Mutating a minibinder against an HMA domain-containing protein

The target is an HMA domain-containing protein from Alcaligenaceae.

Target sequence: MEAATLKRSSQKTATLRVVGLRGPSCADTVDRALAAVPGVSEVTVSLADEKATVTFDTAQVSVQRLQVAVQDAGYEALKPVHGEDGNCCGGCGG

Starting minibinder: NPPFEPVPDTSEEAIEAALKDLPKDYQDYFRDNYSDYKNWAENVKGKKELRRGYRDFARNADYALRRVTGGKATERQRRAVRRLRNIVRKKYLG

In silico complex, binder last:
């Protein structure tokens, strides 16, 4: 069966800010570290933006695990501050 | 109202007290960051793994202060963040 199956909508794309990306070898190292995490399907590392964009299966992996993987590679991944992605909180109580 | 009483040195009360010195955007970020670390701590074993998660937690906390204040954090704000990190460290790492 080719991969046309009904996909669970558990795939998500997250962006992590990666501190210390100084050249293409650093970006390659972060790329490989994230790609090695089970459940990760795509990784794009932007040296210019100092960000890693990761598409992953939320049933298998969490953002916290991605941060740890980058840490193990010798870099730091930071959660973006609210508003960096343009997302607005709807004022929910609580 | 308790007149003078309680030493609120449960970690949760101490955290909320320290957060009051910080901007509300920071407070929201910190609570999410801390919730992630609590979940990590519940799912790992051993102090080595608790330290790994704490490292990410602490760096996120410092990063958020810079982003929210535009790099112009006051002494009071820096002390509050240092206190927050210390409370979490002592709770989980001793």
């Amino acid at each position: 069966m080719e991969a046309a199956t009904l996909k669970r909508s558990s795939q998500k794309t997250a962006t992590l800010r990666v501190v210390g990306l100084r050249g293409p070898s650093c970006a390659d190292t972060v790329d490989r570290a994230l790609a090695a995490v089970p459940g990760v399907s795509e990784v794009t590392v932007s040296l210019a933006d100092e960000k890693a964009t990761v598409t992953f299966d939320t049933a298998q992996v969490s953002v916290q695990r991605l941060q740890v993987a980058v840490q193990d590679a010798g870099y730091e991944a930071l959660k973006p501050v609210h508003g960096e992605d343009g997302n607005c909180c709807g004022g929910c109580g609580g | 109202n308790p007149p003078f009483e309680p030493v609120p040195d449960t970690s949760e009360e101490a955290i909320e007290a320290a957060l009051k010195d910080l901007p509300k955007d920071y407070q929201d970020y910190f609570r999410d960051n801390y919730s992630d670390y609590k979940n990590w701590a519940e799912n790992v074993k051993g102090k080595k793994e608790l330290r790994r998660g704490y490292r990410d937690f602490a760096r996120n906390a410092d990063y958020a202060l810079r982003r929210v204040t535009g790099g112009k954090a006051t002494e009071r704000q820096r002390r509050a963040v240092r206190r927050l990190r210390n409370i979490v460290r002592k709770k989980y790492l001793g």

Every structure and outcome here is a computed prediction, and nothing has been measured in a laboratory.

The first candidate carries D36L/N60Y and is a poorer predicted binder than the start. In the starting design, binder Asp36 forms a salt bridge with target Lys79, while binder Asn60 lies against that lysine and hydrogen bonds to its backbone. Leucine removes the charge and tyrosine replaces a small amide with a bulky ring, so either could be responsible. The mutant cannot be placed reliably on the target, and the start remains the working design.

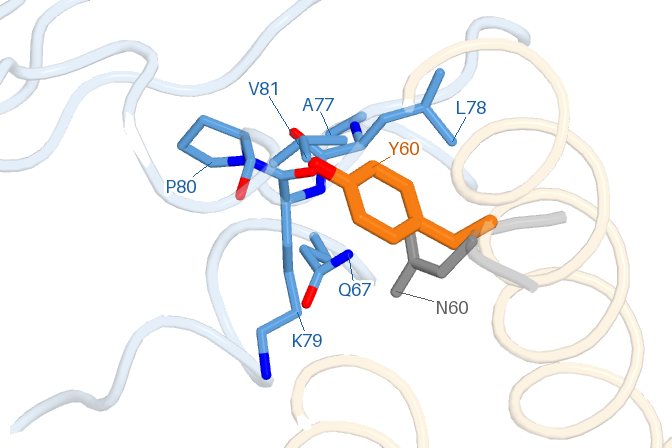
N60Y is overlaid on the earlier pose near target Gln67, Leu78 and Lys79, with the old side chain gray, the new one orange and target residues blue. The close-ups each come from a single predicted structure, whose polar contacts are dashed; the description keeps to bonds found in a majority of the models.

With D56N, computed binding goes up. Asp56, in the binder's third helix, rests against target Gln67. Asparagine keeps that contact and adds a hydrogen bond to target Gln71, while binder Asp32, Asn39 and Arg59 gain contacts with target Lys79, Ser62 and Leu78, respectively. The amide is about the size of the acid but is neutral and can donate hydrogen bonds, which probably suits these glutamines. This candidate becomes the working design.

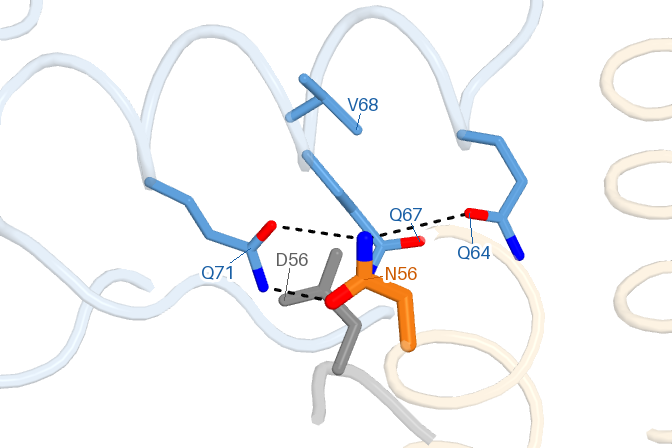
D56N is shown with target Gln64, Gln67, Val68 and Gln71.

D28T leaves predicted binding essentially unchanged. Neither aspartate nor threonine keeps a steady hold on the target from this spot in the binder's second helix, which may be why the swap matters little, even though contacts with target Ser62 and Val63 lapse elsewhere. The mutation is not kept.

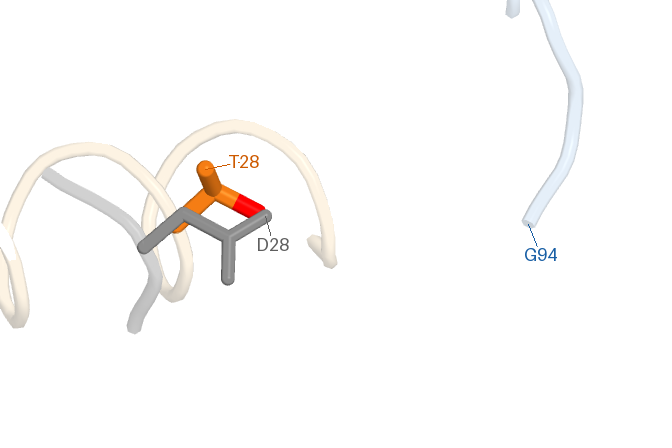
D28T is shown with target Gly94.

The pair Y63R/A64N is predicted to be strongly deleterious. In the working design, binder Tyr63 lies against target Leu78 and Glu84 and hydrogen bonds to the glutamate, whereas binder Ala64 only grazes target Val81. No dependable pose emerges for the mutant. Losing the aromatic ring is a plausible cause, but asparagine also favors a helix less than alanine does. Both mutations are dropped.

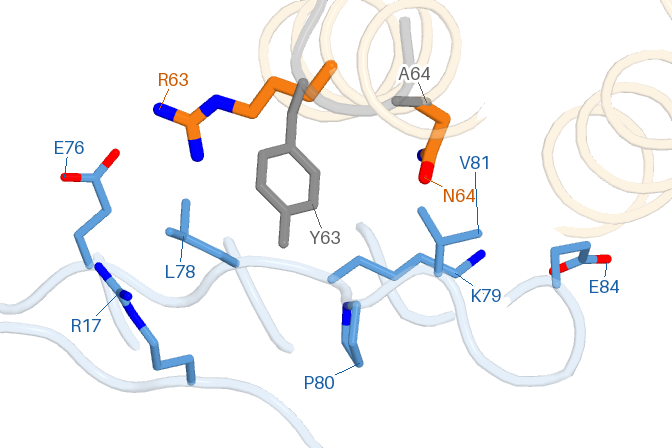
Y63R/A64N is shown with target residues including Leu78, Val81 and Glu84.

D25E is predicted to be neutral. Binder Asp25, in the second helix, has no lasting contact with the target, and the longer glutamate just brushes target His82. Contacts with target Ser62 and Glu76 disappear elsewhere. Keeping the same charge at the rim of the interface seems to change little, and the working design retains Asp25.

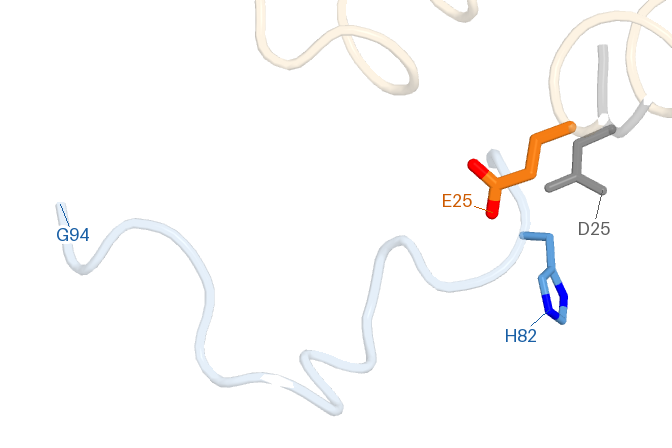
D25E is shown with target His82 and Gly94.

For D36P/R67A, computed binding goes down sharply. Binder Asp36 had touched target Val63 and paired with target Lys79, and binder Arg67 had leaned on target Val81 while forming a salt bridge with target Glu84. Both charges are removed, and proline, which lacks a backbone amide hydrogen, may also distort the second helix. The candidate has no reliable placement and is set aside.

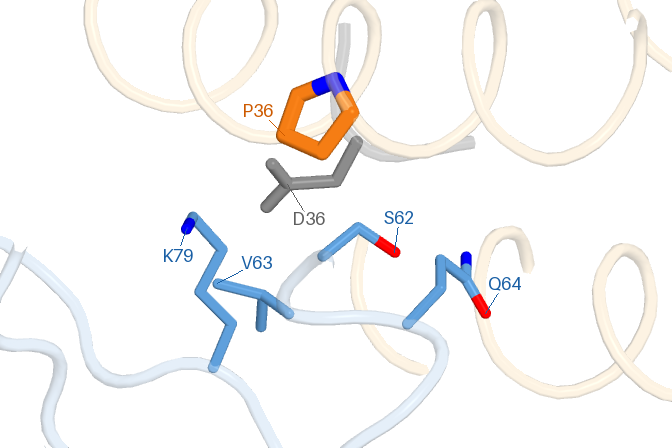
D36P is overlaid on the earlier pose beside target Ser62, Val63, Gln64 and Lys79.

N33D/D36P gives a much poorer predicted binder. Binder Asn33 only skims target Lys79, so Asp36 has more to lose, and the mutant's pose is too uncertain to show whether the new aspartate could take over the salt bridge. Proline is the shared suspect in this candidate and the previous one, although neither tests it alone. The working design stays as it is.

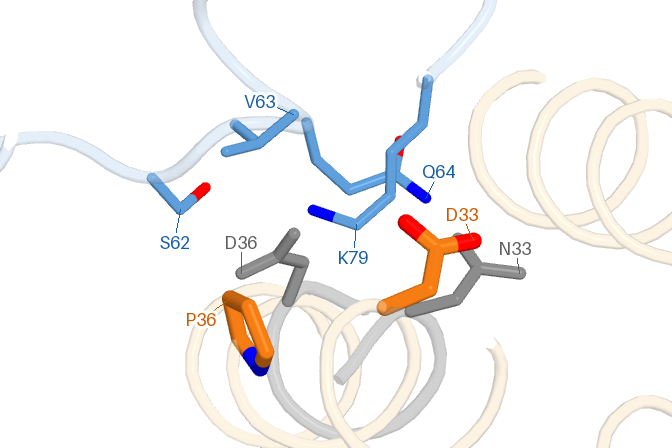
N33D/D36P is overlaid on the earlier pose beside target Ser62, Val63, Gln64 and Lys79.

With N43Q/R67Q, predicted binding is greatly improved. Binder Asn43 had no steady partner, and the longer Gln43 just reaches target Ala59. Binder Gln67 stays against target Val81 but gives up the arginine's salt bridge to target Glu84. Along the second helix, binder Asn33 gains hydrogen bonds to target Gln64 and binder Asp36 gains a salt bridge to target Lys12, while binder Trp40 leaves target Gln64 and Val68. The benefit may come from this reseating of the helix, though it cannot be assigned to either mutation. Both enter the working design.

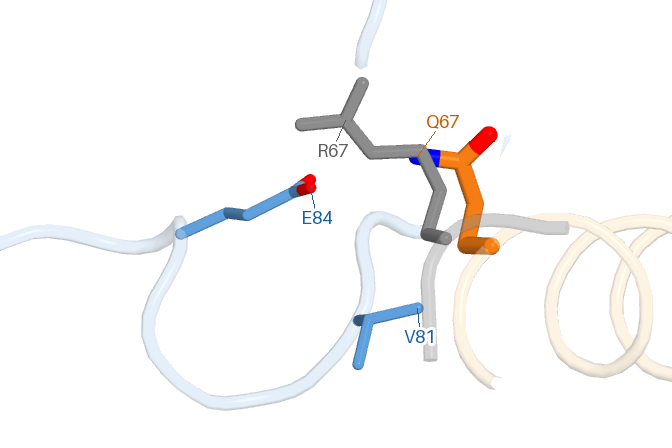
R67Q is shown with target Val81 and Glu84.

N56D sends computed binding steeply down. Binder Asn56 now nestles against target Gln64 and Gln67, with hydrogen bonds to target Gln71 and the backbone of Gln64. With aspartate restored, no trustworthy pose is found. Because the two side chains are so alike in shape, the likely cause is the added charge or the missing hydrogen bond donor. Asn56 stays.

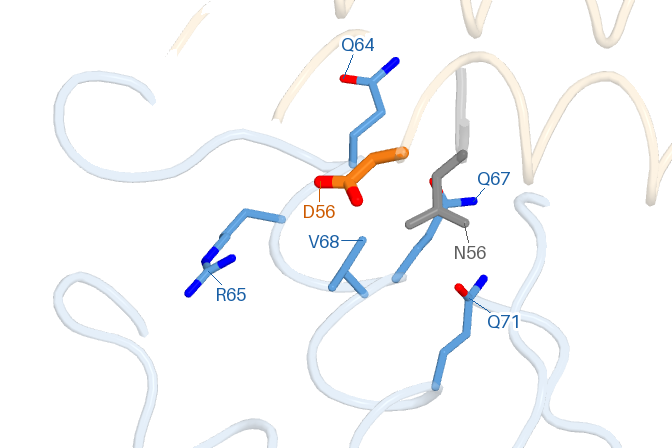
N56D is shown with target Gln64, Arg65, Gln67, Val68 and Gln71.

The R59S candidate is a far poorer predicted binder. Binder Arg59, in the third helix, makes only glancing contact with target Gln71, Glu76 and Leu78, and serine actually gains a hydrogen bond to Glu76, so the local contacts do not explain the loss. Farther away, binder Asn33 loses its hydrogen bonds to target Gln64 and binder Trp40 returns to target Gln64 and Val68, hinting that the second helix slips back. The mutation is discarded.

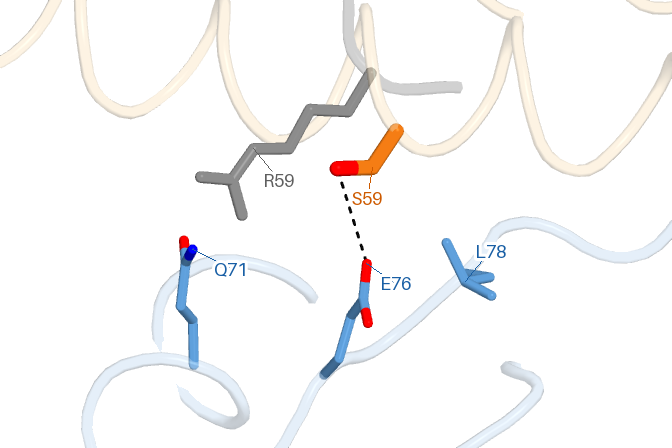
R59S is shown with target Gln71, Glu76 and Leu78.

When N56D/N60E is introduced, predicted binding is greatly reduced. In the working design, binder Asn60 hydrogen bonds to target Gln67 and the backbone of target Lys79, one helical turn from the bonds made by binder Asn56. Two carboxylates cannot donate as these amides do, and the mutant has no convincing pose. N56D alone already causes a large loss, so little can be concluded about N60E. Neither is carried forward.

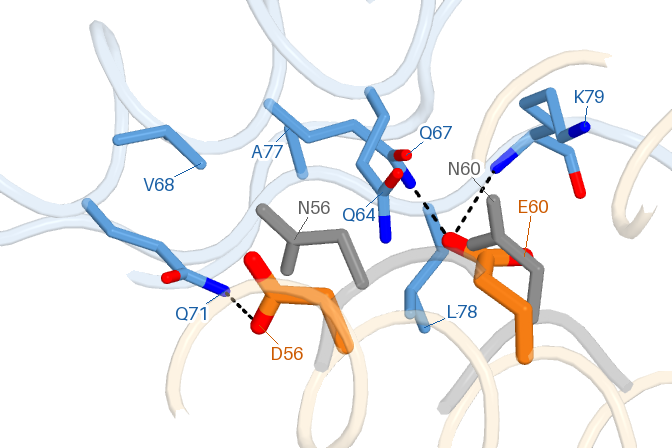
N56D/N60E is shown with target residues including Gln64, Gln67, Gln71 and Lys79.

F57S is predicted to be deleterious. Phenylalanine and serine both make only faint contact with target Gln64 from the binder's third helix. As with R59S, however, binder Asn33 loses its hydrogen bonds to that glutamine and binder Trp40 moves back onto it. The large ring may help hold the binder's helices in position, and the working design keeps it.

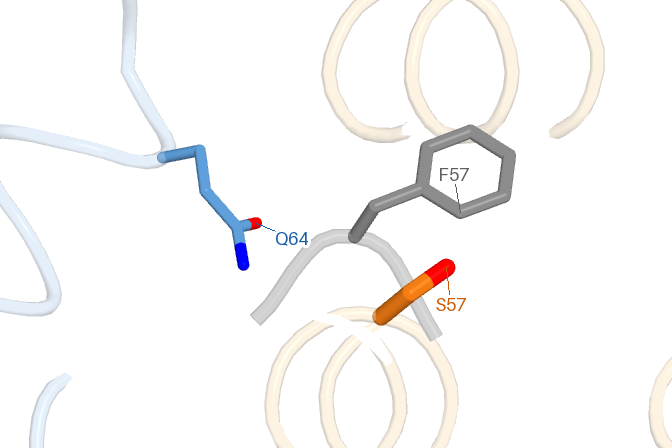
F57S is shown with target Gln64.

With F4D/A58V, computed binding goes far down. Neither binder position, 4 in a loop or 58 in the third helix, steadily touches the target before or after, so direct contacts offer no explanation. Binder Asn33 loses contacts with target Gln64 and Lys79, and binder Trp40 shifts from target Val61 to Gln64 and Val68. Disturbed packing within the binder is one possibility. The pair is left out.

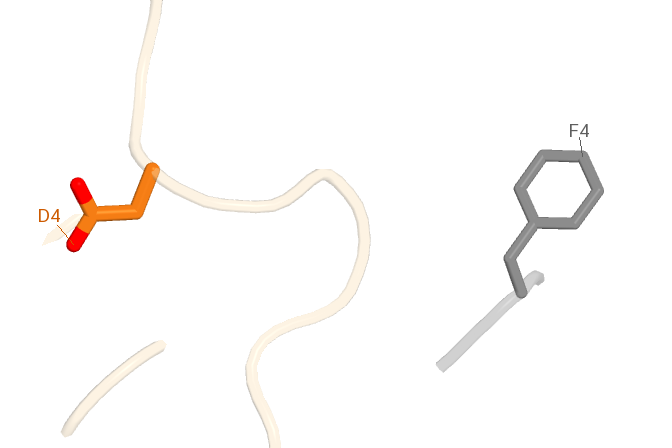
F4D is shown with the old binder overlaid on the new pose and no target residue near enough to draw.

Y37F/W40L makes a better predicted binder. Binder position 37 keeps its backbone hydrogen bond to target Gln64, although phenylalanine no longer presses on that residue as tyrosine did. Binder Trp40 had covered target Val61, Ser62 and Arg65, and the smaller Leu40 sits against target Gln64 and Arg65. Binder Gln43 now hydrogen bonds to the backbone of target Thr58 and meets target Gln60 and Val61. Less bulk may let the second helix approach this loop, but the two mutations are not tested separately. Together they form the new working design.

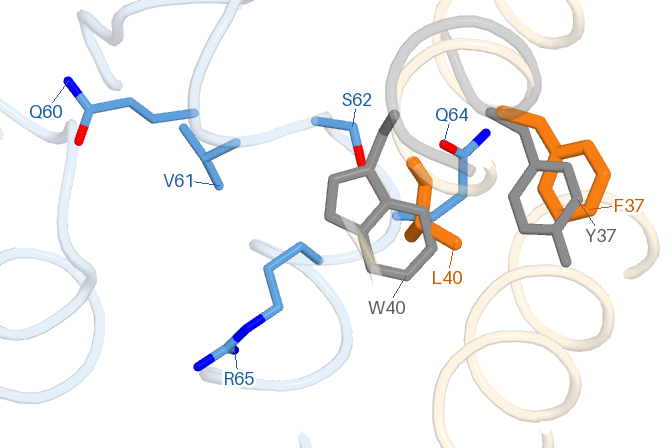
Y37F/W40L is shown with target Gln60, Val61, Ser62, Gln64 and Arg65.

The combination Y29M/N56F is predicted to be highly deleterious. Binder Tyr29 spans target Lys79, Pro80 and Val81 and hydrogen bonds to the lysine's backbone, whereas methionine retains only the Val81 contact. Binder Phe56 spreads over target Gln64, Gln67, Val68 and Gln71 but makes none of the asparagine's hydrogen bonds, and binder Asn60 loses its own bond to target Lys79. The added packing apparently cannot repay these polar losses. Either mutation could contribute, and neither is kept.

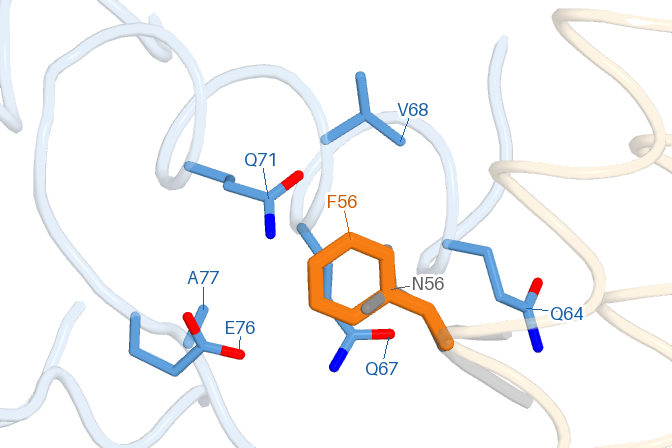
N56F is shown with target residues including Gln64, Gln67, Val68 and Gln71.

For N56V, predicted binding is reduced. Valine still fits against target Gln64 and Gln67, but its side chain cannot hydrogen bond, and binder Asp32 and Asp36 lose their salt bridges to target Lys12. This single mutation suggests that being uncharged and about the same size is not enough to replace the amide. The working design is unaltered.

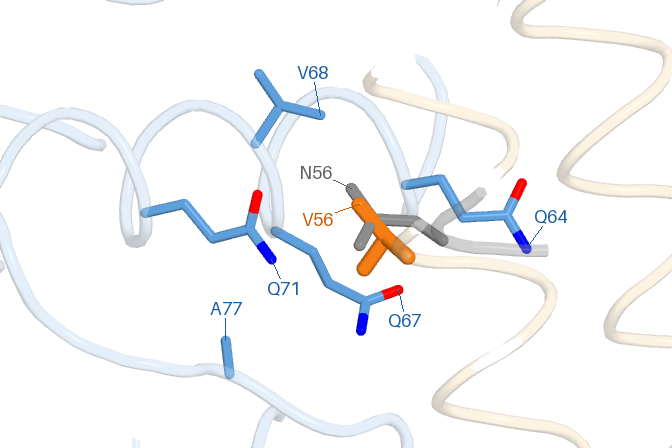
N56V is shown with target Gln64, Gln67, Val68, Gln71 and Ala77.

N56V/Q67Y is also a poorer predicted binder than the working design. Binder Val56 again keeps the packing without the hydrogen bonds, and the salt bridges to target Lys12 again vanish. Binder Tyr67 reaches target Glu84 as well as Val81, but the extra contact does not appear to make up for the valine. The candidate is passed over.

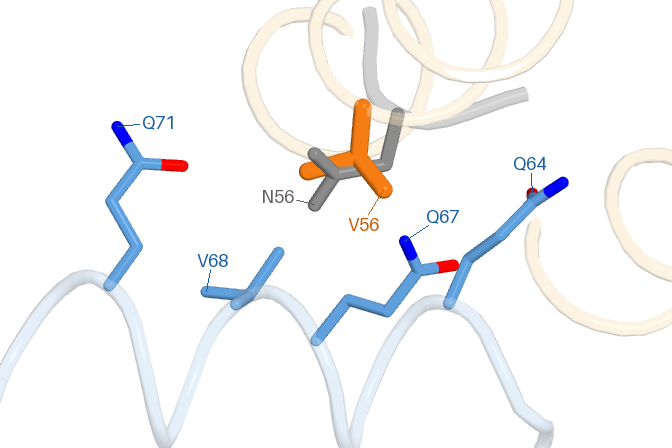
N56V is shown with target Gln64, Gln67, Val68 and Gln71.

With R59E/A64G, predicted binding is about unchanged. Binder Arg59 had formed a salt bridge with target Glu76, while Glu59 merely brushes target Leu78. Alanine and glycine at binder position 64 both just skim target Val81. The salt bridge therefore seems dispensable, and lost positive charge is an unlikely explanation for R59S. Perhaps a long, helix-friendly side chain is what matters, though the background differs and a second mutation is present. The pair is not adopted.

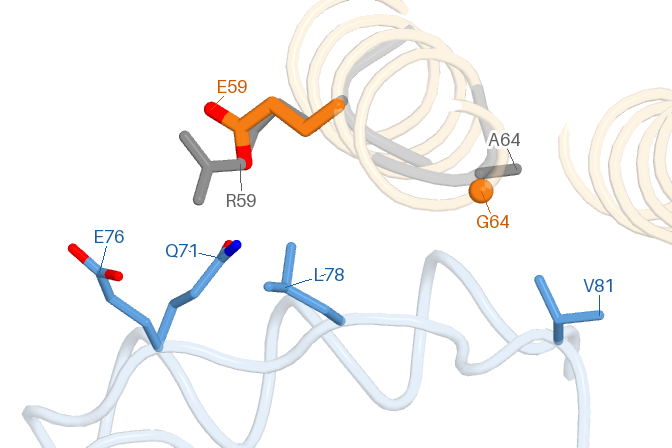
R59E/A64G is shown with target Gln71, Glu76, Leu78 and Val81.

Under F37Q, computed binding goes down. Binder Phe37 makes a backbone hydrogen bond to target Gln64, whereas glutamine scarcely reaches that residue, and binder Val68 loses contact with target Val81. Tyrosine and phenylalanine both support the backbone bond, so an aromatic ring may help position this part of the helix. Phe37 is retained.

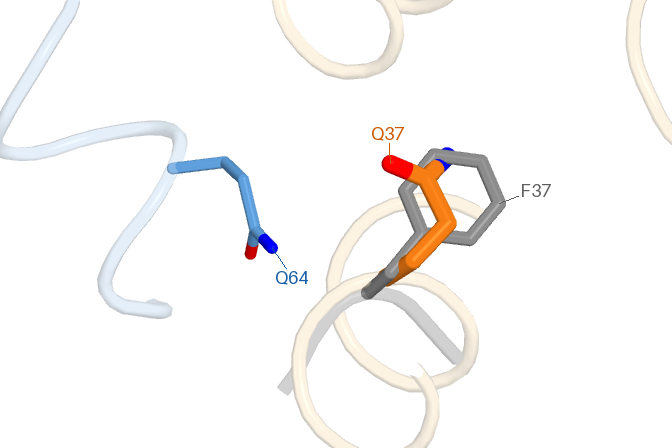
F37Q is shown with target Gln64.

The best design overall carries Y37F/W40L/N43Q/N56 in its interface core, with the full set of mutations from the start being Y37F/W40L/N43Q/D56N/R67Q. It is a far better predicted binder than the start, and its interface is modelled with confidence.

Final sequence: NPPFEPVPDTSEEAIEAALKDLPKDYQDYFRDNYSDFKNLAEQVKGKKELRRGYRNFARNADYALRQVTGGKATERQRRAVRRLRNIVRKKYLG

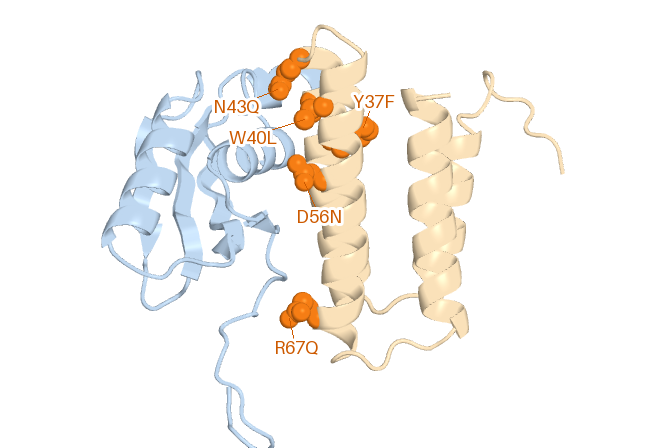
The whole final complex is shown with the target pale blue, the binder pale orange and the side chains that differ from the start as orange spheres.

For this target, the predictions favor neutral amides at the center of the binder's third helix. The clearest case is Asn56, which hydrogen bonds to target Gln64 and Gln71 and outperforms both aspartate and valine in single mutations. Binder Asn60 links target Gln67 to the backbone of Lys79. Binder Tyr29 and Tyr63 combine ring packing with hydrogen bonds along the target loop from Leu78 to Glu84, and binder Asp32 and Asp36 supply negative charge for target Lys12 and Lys79. Support for these residues beyond Asn56 comes only from modelled contacts and paired mutations.

The predictions also favor an aromatic ring at binder positions 37 and 57, leucine at 40 alongside Phe37, and glutamines at 43 and 67, taken together, to meet the target near Thr58 and Val81. Binder positions 25 and 28 tolerate the modest changes tried, and position 59 appears to accept a long side chain of either charge. The predictions argue against an acid or a hydrophobic residue at binder position 56, serine at 57 or 59, and glutamine at 37. Less directly, they discourage proline in the second helix and changes that may disturb the binder's own packing, even away from the target.